Our target was the energy transducer TonB from Cellvibrio fontiphilus, and the binder was a 68-residue minibinder.

The target sequence: MKKSTMALTLLLAGCSSTPTTQKIPHYHPTPSIIQSSESPIYWLSDVVVPPDYPRAALINGVEGCAKIGFTIAPDGTTADPFVMQSFPEGIFDKVSIETALKLTFKPSDTNTNRVAVISSNIFTYGQSNRSFESLSAKCK

The starting binder: LKEPKMVFGSLSGGLLEPREDGTEPTRVFFAQVREEDDELIYTMVEVDVYDEEEFEKKKEEFKKEIKK

A model of the two together, with the target as the first chain:
């Protein structure tokens, strides 16, 4: 019994100005381990939040993706986000970075020592007639 | 926003626990967005899908739910 569980959530999303660049968490030293689909799993998702669709893109029907890299710190929070790829350039970067900073992670069974890693995620942004795969492919 | 819009957002990339055959899900958020009093209102569901066929099925289910 899983996953057909649609959690119907009513959210009020204000027009939050997201000016920027205030305090982005920094973690040093930069991890040497990279978590990817071909590596061991060091960290698994814990808190996942929906990305915000940018208002101008929503209104104008703009769709796309952004692949964001980030450090997963030993406490399971994220730090040092950066854009690896995006499409269209510049449209979804900021909202995807902001979402990445809200993600948290829990260590996998193979990472009880909470080793920090660099990982990444692809965020997609689509509207009603769009296939998911056509968007994600542009950021792989 | 003149009329409600249906959108989706998703994330993938090896962060979600794969099922037994090694396939990782994509976490998808389907939403209807409407504007009231200069604020955007979201009605949203979260699902995991493993392929495009399942994504399209869940999208149609969501469309039906928001048309009630």
């Amino acid at each position: 019994m899983k996953k057909s569980t649609m959690a119907l959530t009513l959210l009020l999303a204000g027009c939050s100005s997201t000016p920027t660049t205030q305090k982005i968490p920094h973690y040093h030293p930069t991890p040497s381990i990279i978590q990817s689909s071909e590596s061991p799993i060091y960290w698994l998702s814990d808190v996942v939040v929906p990305p915000d669709y940018p208002r101008a893109a929503l209104i104008n029907g703009v769709e796309g993706c952004a692949k964001i890299g980030f450090t997963i710190a030993p406490d399971g929070t994220t730090a040092d986000p950066f854009v690896m790829q995006s499409f269209p350039e510049g449209i979804f970067d900021k909202v995807s970075i902001e979402t990445a900073l809200k993600l948290t992670f829990k260590p996998s069974d193979t990472n009880t020592n909470r080793v920090a890693v660099i990982s990444s995620n692809i965020f997609t942004y689509g509207q009603s007639n769009r296939s998911f795969e056509s968007l994600s492919a542009k950021c792989k | 926003l003149k009329e409600p819009k249906m959108v989706f957002g998703s994330l993938s990339g090896g962060l979600l626990e794969p099922r037994e055959d090694g396939t990782e899900p994509t976490r998808v958020f389907f939403a209807q967005v409407r504007e009231e009093d200069d604020e955007l209102i979201y009605t949203m569901v979260e699902v995991d899908v493993y392929d495009e066929e399942e994504f399209e099925k869940k999208k149609e289910e969501f469309k039906k739910e928001i048309k009630k």

The site ran along the target strand from S119 to G126, whose backbone paired with the binder's first strand. Around it lay the target's S45, a loop from V48 to Y53, a helix carrying R55 and L58, and the region around F132. Nothing here was measured experimentally; all structures and binding effects were computational predictions. The starting binder served as the first lead.

We began with L1->Q + F29->L. Binder L1 grazed target L58, while F29 covered target V48, V49, P50 and P51. With these mutations applied, predicted binding stayed flat, and the lead was unchanged. Q1 had no steady contact and L29 kept only P50. The pose shifted, however, bringing binder L11 onto target P50 and binder R27 onto target V48, which may have compensated.

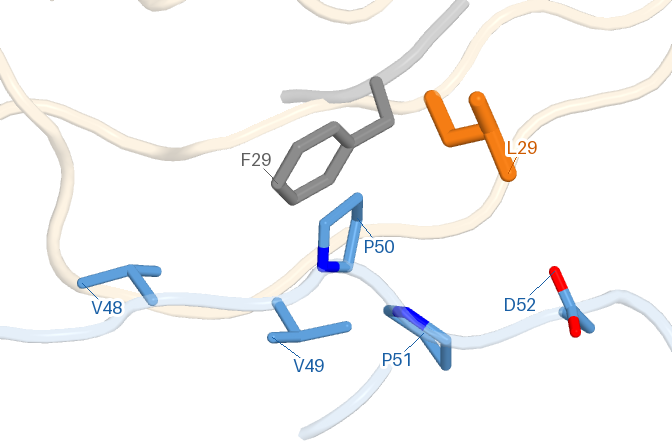
F29->L beside target V48 to D52, with the old side chain gray, the new one orange and target residues blue. These views use one predicted model apiece and draw its polar contacts as dashes; the text follows the consensus of the predictions, so the two can differ.

Next came L16->E + M44->N. Binder L16 brushed target L44 and S45, and M44 rested on target P50. Once mutated, the binder was predicted to hold the target as before, so neither change was kept. E16 still skimmed S45 and N44 lost P50, suggesting that the methionine contributed little.

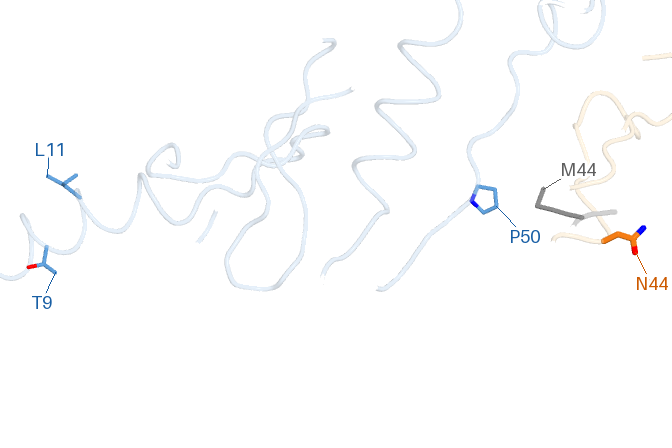
M44->N near target T9, L11 and P50.

In L15->N, the original leucine lay against target F105 and N121 and hydrogen-bonded to target S45 through its backbone. The variant's affinity was estimated to be higher, and it became the current lead. N15 kept a backbone bond to S45, added hydrogen bonds to target S39 and the W43 backbone, and nestled against target P40, L44 and F105. This corner apparently suited a compact amide, which can satisfy polar groups that leucine cannot.

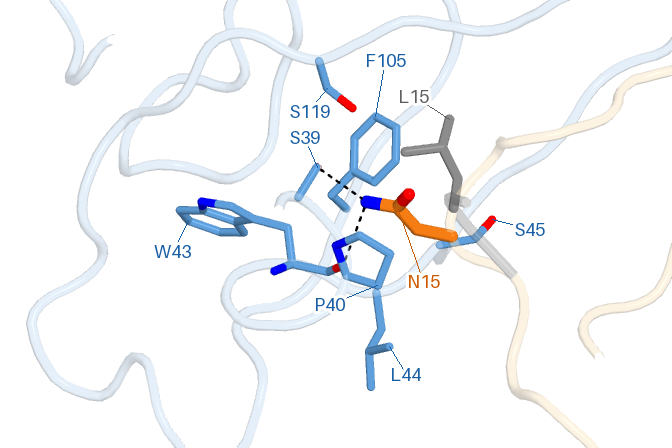
L15->N among target S39, P40, W43, L44, S45, F105 and S119.

Then we had F8->D + E52->R. Binder F8 sat against target G126, R130, F132 and L135, while E52 contacted target S131 to E133, close to the like charge of E133. Applying the pair sent predicted binding down, and it was dropped. R52 formed a salt bridge with E133, but D8 retained only G126. Losing the ring's nonpolar contacts plausibly outweighed the better charge pairing, though neither mutation was tested alone.

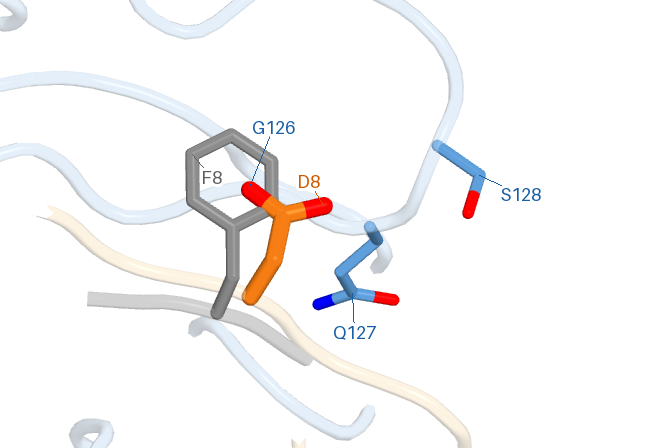
F8->D near target G126, Q127 and S128, with the old binder laid onto the new pose.

In L16->F + E56->Q, binder L16 now leaned on target S45, and E56 had no steady contact. With both adopted, the binder was modelled to bind more tightly, making this the current lead. F16 reached target V48 as well as S45, while Q56 just brushed target S131. The ring may have covered more nonpolar surface, but removing a negative charge could also have helped.

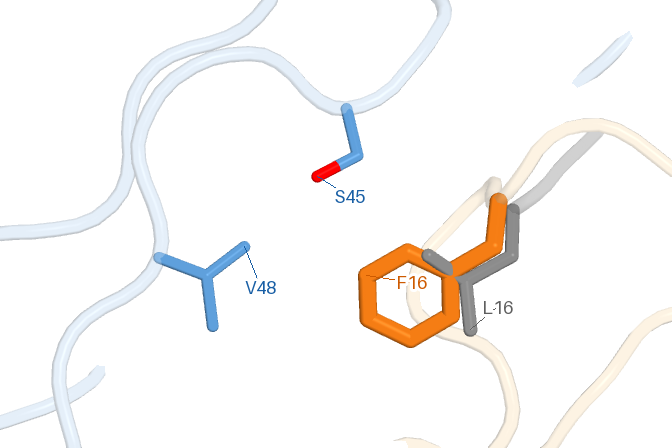
L16->F beside target S45 and V48.

S10->G removed a binder serine that hydrogen-bonded to target T124 through both backbone and side chain. Estimated affinity was close to that of the current lead, which stayed. G10 preserved the backbone bond, so the hydroxyl seemed dispensable.

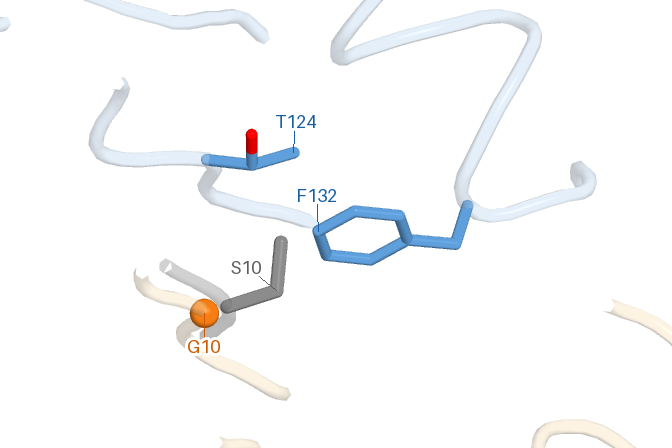
S10->G beside target T124 and F132.

We turned to F16->Y + D51->N. Binder F16 lay on target S45 and V48, and D51 lightly touched target F132 and E133. With these changes, computed binding went down, and the pair was discarded. Y16 lost V48, while N51 remained peripheral. The added hydroxyl may have fitted poorly beside the valine, although the second mutation clouded that reading.

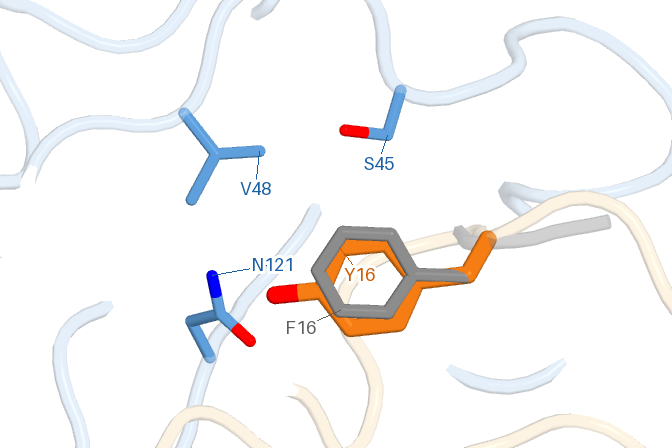
F16->Y near target S45, V48 and N121.

The next variant was F16->Y + L40->Q, changing the same ring along with a binder leucine that rested on target R55. The resulting binder was predicted to bind far more loosely and was set aside. Y16 had no steady contact, Q40 only skimmed target Y53, R55 and L58, and neighbouring binder N15 lost target S39 and P40. Two nonpolar contacts had probably been weakened at once, since leucine can lie along the hydrocarbon part of an arginine in a way a polar amide does less well.

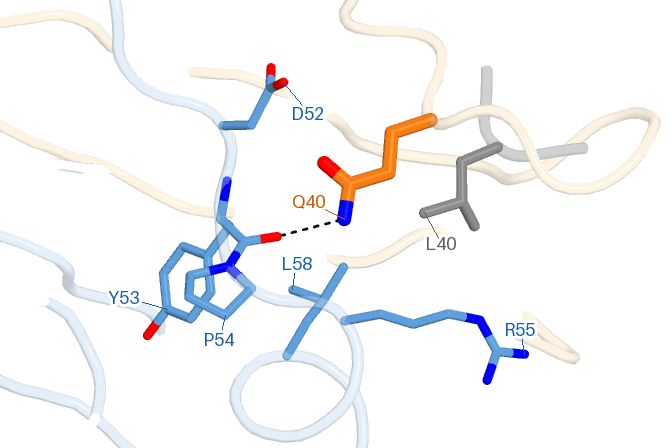
L40->Q near target D52, Y53, P54, R55 and L58.

G9->M + S10->A altered the binder's first strand, where G9 scarcely reached target P51 and T124, and S10 bonded to T124. This variant's affinity was estimated to exceed the current lead's, and it took over. M9 settled against target P51, Y53 and Y125, while A10 kept the backbone bond and touched target F132. Binder Y42 also gained a hydrogen bond to the target Y53 backbone. Methionine likely filled space that glycine had left empty, though alanine may have shared the credit.

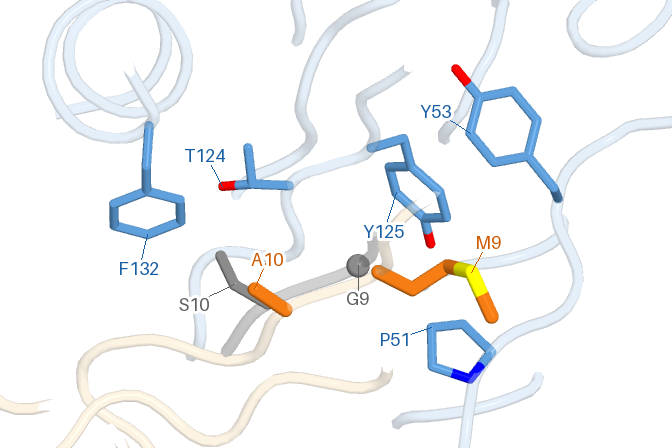
G9->M + S10->A among target P51, Y53, T124, Y125 and F132.

In A10->Y + L40->I, binder A10 contacted target T124 and F132, and L40 lay on target R55 and L58, with a backbone bond to target A13. Making both changes lowered predicted binding, so the lead held. Y10 gained contacts, including target S136, but binder F8 lost T124 and F132, and I40 only grazed A13 and R55. The tyrosine may have crowded its neighbour, or the branched isoleucine may have fitted badly.

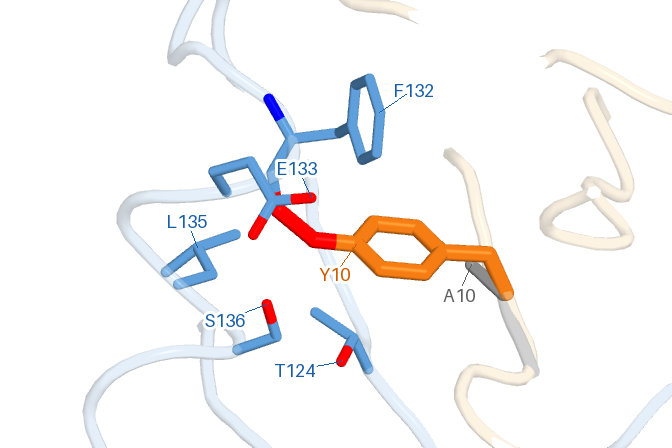
A10->Y among target T124, F132, E133, L135 and S136.

G13->M replaced a binder loop glycine that brushed target S120 and N121. Once it was in place, the binder was expected to bind as before, and the mutation was left behind. M13 lay against target I122, but an extra contact there evidently added little.

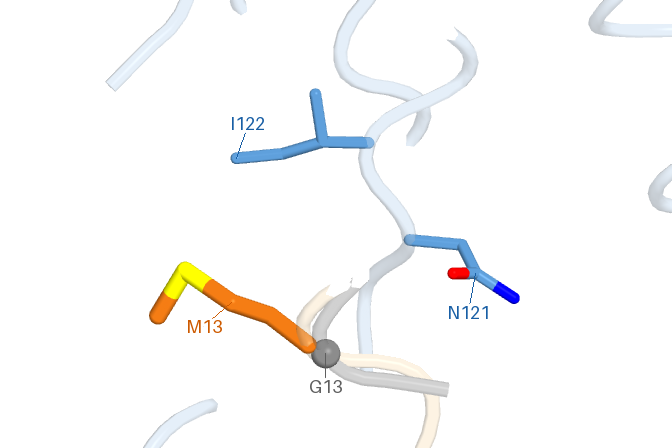
G13->M beside target N121 and I122.

Then came F29->L + Y42->L. Binder F29 spanned target V48 to P51, and Y42 touched target A13 and bonded to the target Y53 backbone. Affinity was estimated to be lower than the current lead's, and the variant was dropped. L29 kept only P50, and L42 had no steady contact. Because F29->L had been tolerated earlier, losing the tyrosine may have mattered, though that earlier binder had also shifted its pose.

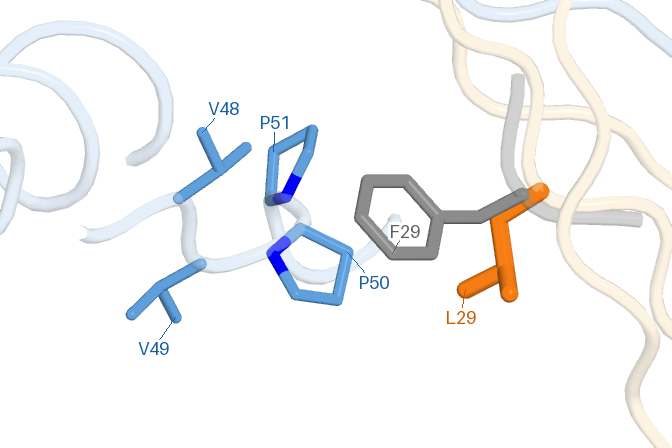
F29->L against target V48, V49, P50 and P51.

F16->H + F29->M exchanged the binder rings covering target S45 and V48 to P51. With the pair applied, modelled binding fell, and the lead stood. H16 merely brushed target L44, and M29 held only P50. Both had let go of V48, so leaving that nonpolar patch uncovered was a plausible cause.

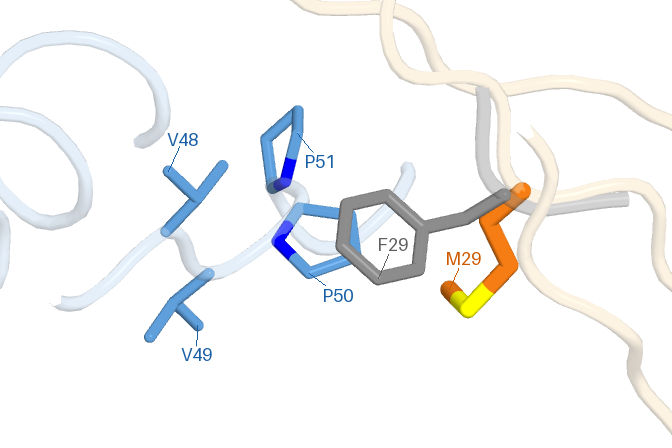
F29->M against target V48, V49, P50 and P51.

In N15->F + F16->G, binder N15 had bonded to target S39, W43 and S45, and F16 had lain on target S45 and V48. So altered, the binder was predicted to bind more loosely and was not retained. F15 took over the S45 and V48 contacts, while G16 hardly reached S45. The ring had in effect moved over one position, apparently at the cost of the asparagine's hydrogen bonds.

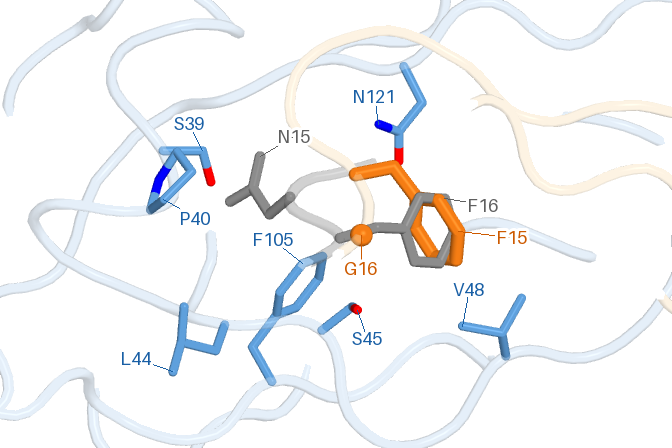
N15->F + F16->G among target S39, P40, L44, S45, V48, F105 and N121.

Next was M6->F + F8->K. Binder M6 skimmed target G126 and Q127, while F8 sat on target T124, G126 and F132. Estimated affinity came out below that of the current lead, which remained. F6 stayed marginal. K8 kept G126 and F132 and bonded to the backbones of target S128 and R130, but binder T26 and E52 lost F132. As with aspartate, a charged side chain seemed a poor substitute for the ring, though again it was not changed alone.

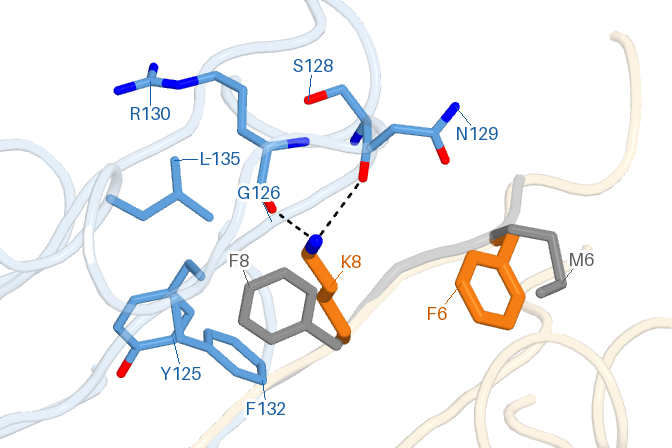
M6->F + F8->K near target Y125, G126, S128, N129, R130, F132 and L135.

In E39->Y + M44->R, binder E39 had no steady contact and M44 touched target P50. When both were applied, predicted binding stayed level, and neither was carried forward. Y39 found no partner, and R44 still reached P50, presumably with the hydrocarbon part of its side chain.

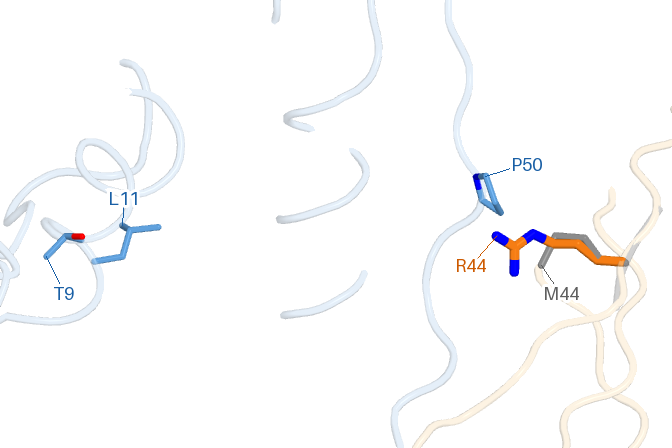
M44->R near target T9, L11 and P50.

M44->E + V45->I changed that same binder methionine on target P50, along with a valine lacking steady target contact. With these in place, the binder was modelled to bind as before, leaving the lead unchanged. E44 touched P50, and I45 remained uninvolved. Having accepted an amide and both charges, position 44 looked indifferent to chemistry.

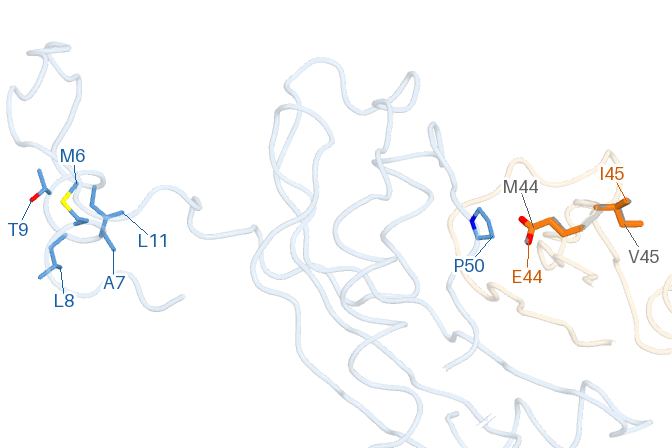
M44->E + V45->I near target M6, A7, L8, T9, L11 and P50.

In S12->L + G14->E, binder S12 made backbone bonds to target N121 and I122, and G14 brushed target S45, F105 and N121. The variant's affinity was estimated to be lower than the current lead's, and it was discarded. L12 leaned on I122 but lost the N121 bond, while E14 reached target Q35, S36 and S37. Binder L11 also lost N121, and binder N15 its bond to target S39. Larger side chains may have distorted the turn leaving the first strand.

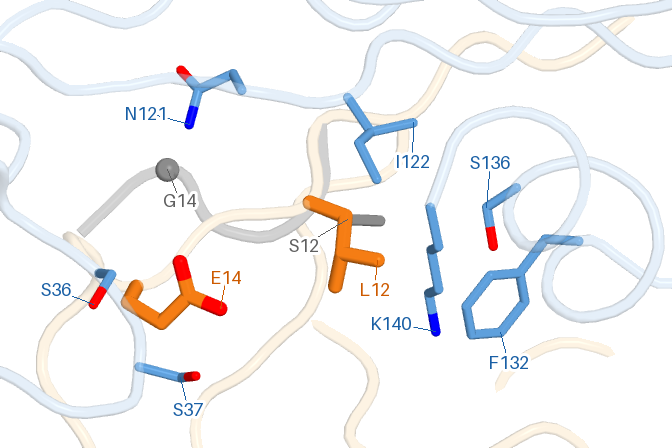
S12->L + G14->E near target S36, S37, N121, I122, F132, S136 and K140.

The best design overall was therefore the lead that emerged from G9->M + S10->A, also carrying L15->N, L16->F and E56->Q. Its predicted binding was far better than the starting binder's, and its interface was modelled with confidence.

Its sequence: LKEPKMVFMALSGGNFEPREDGTEPTRVFFAQVREEDDELIYTMVEVDVYDEEEFQKKKEEFKKEIKK

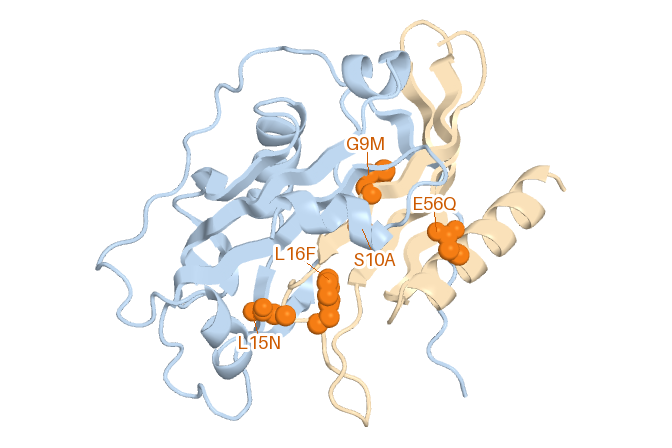
The whole final complex, with the target pale blue, the binder pale orange and side chains that differ from the start as orange spheres.

So what did this target want? The predictions favored a binder strand paired through positions 8, 10 and 12 with target G126, T124 and I122. Along it, they favored phenylalanine at 8 against target F132, methionine at 9 against target P51, Y53 and Y125, and a small residue at 10. In the following loop, they favored asparagine at 15, bonding to target S39, W43 and S45, and phenylalanine at 16 over target V48. The clearest evidence was for the asparagine, the only gain made by a single mutation.

Beyond that strand and loop, the predictions favored keeping binder L40 against target R55 and L58, Y42 by the target Y53 backbone and, less certainly, F29 over target V48 to P51. Binder positions 13 and 44 were permissive. The changes to avoid, all judged from paired mutations, were charge at 8, tyrosine at 10, tyrosine, histidine or glycine at 16, glutamine or isoleucine at 40, and bulk at 12 and 14 together. Added contacts were generally not favored when they came at the expense of the ones their neighbours already made.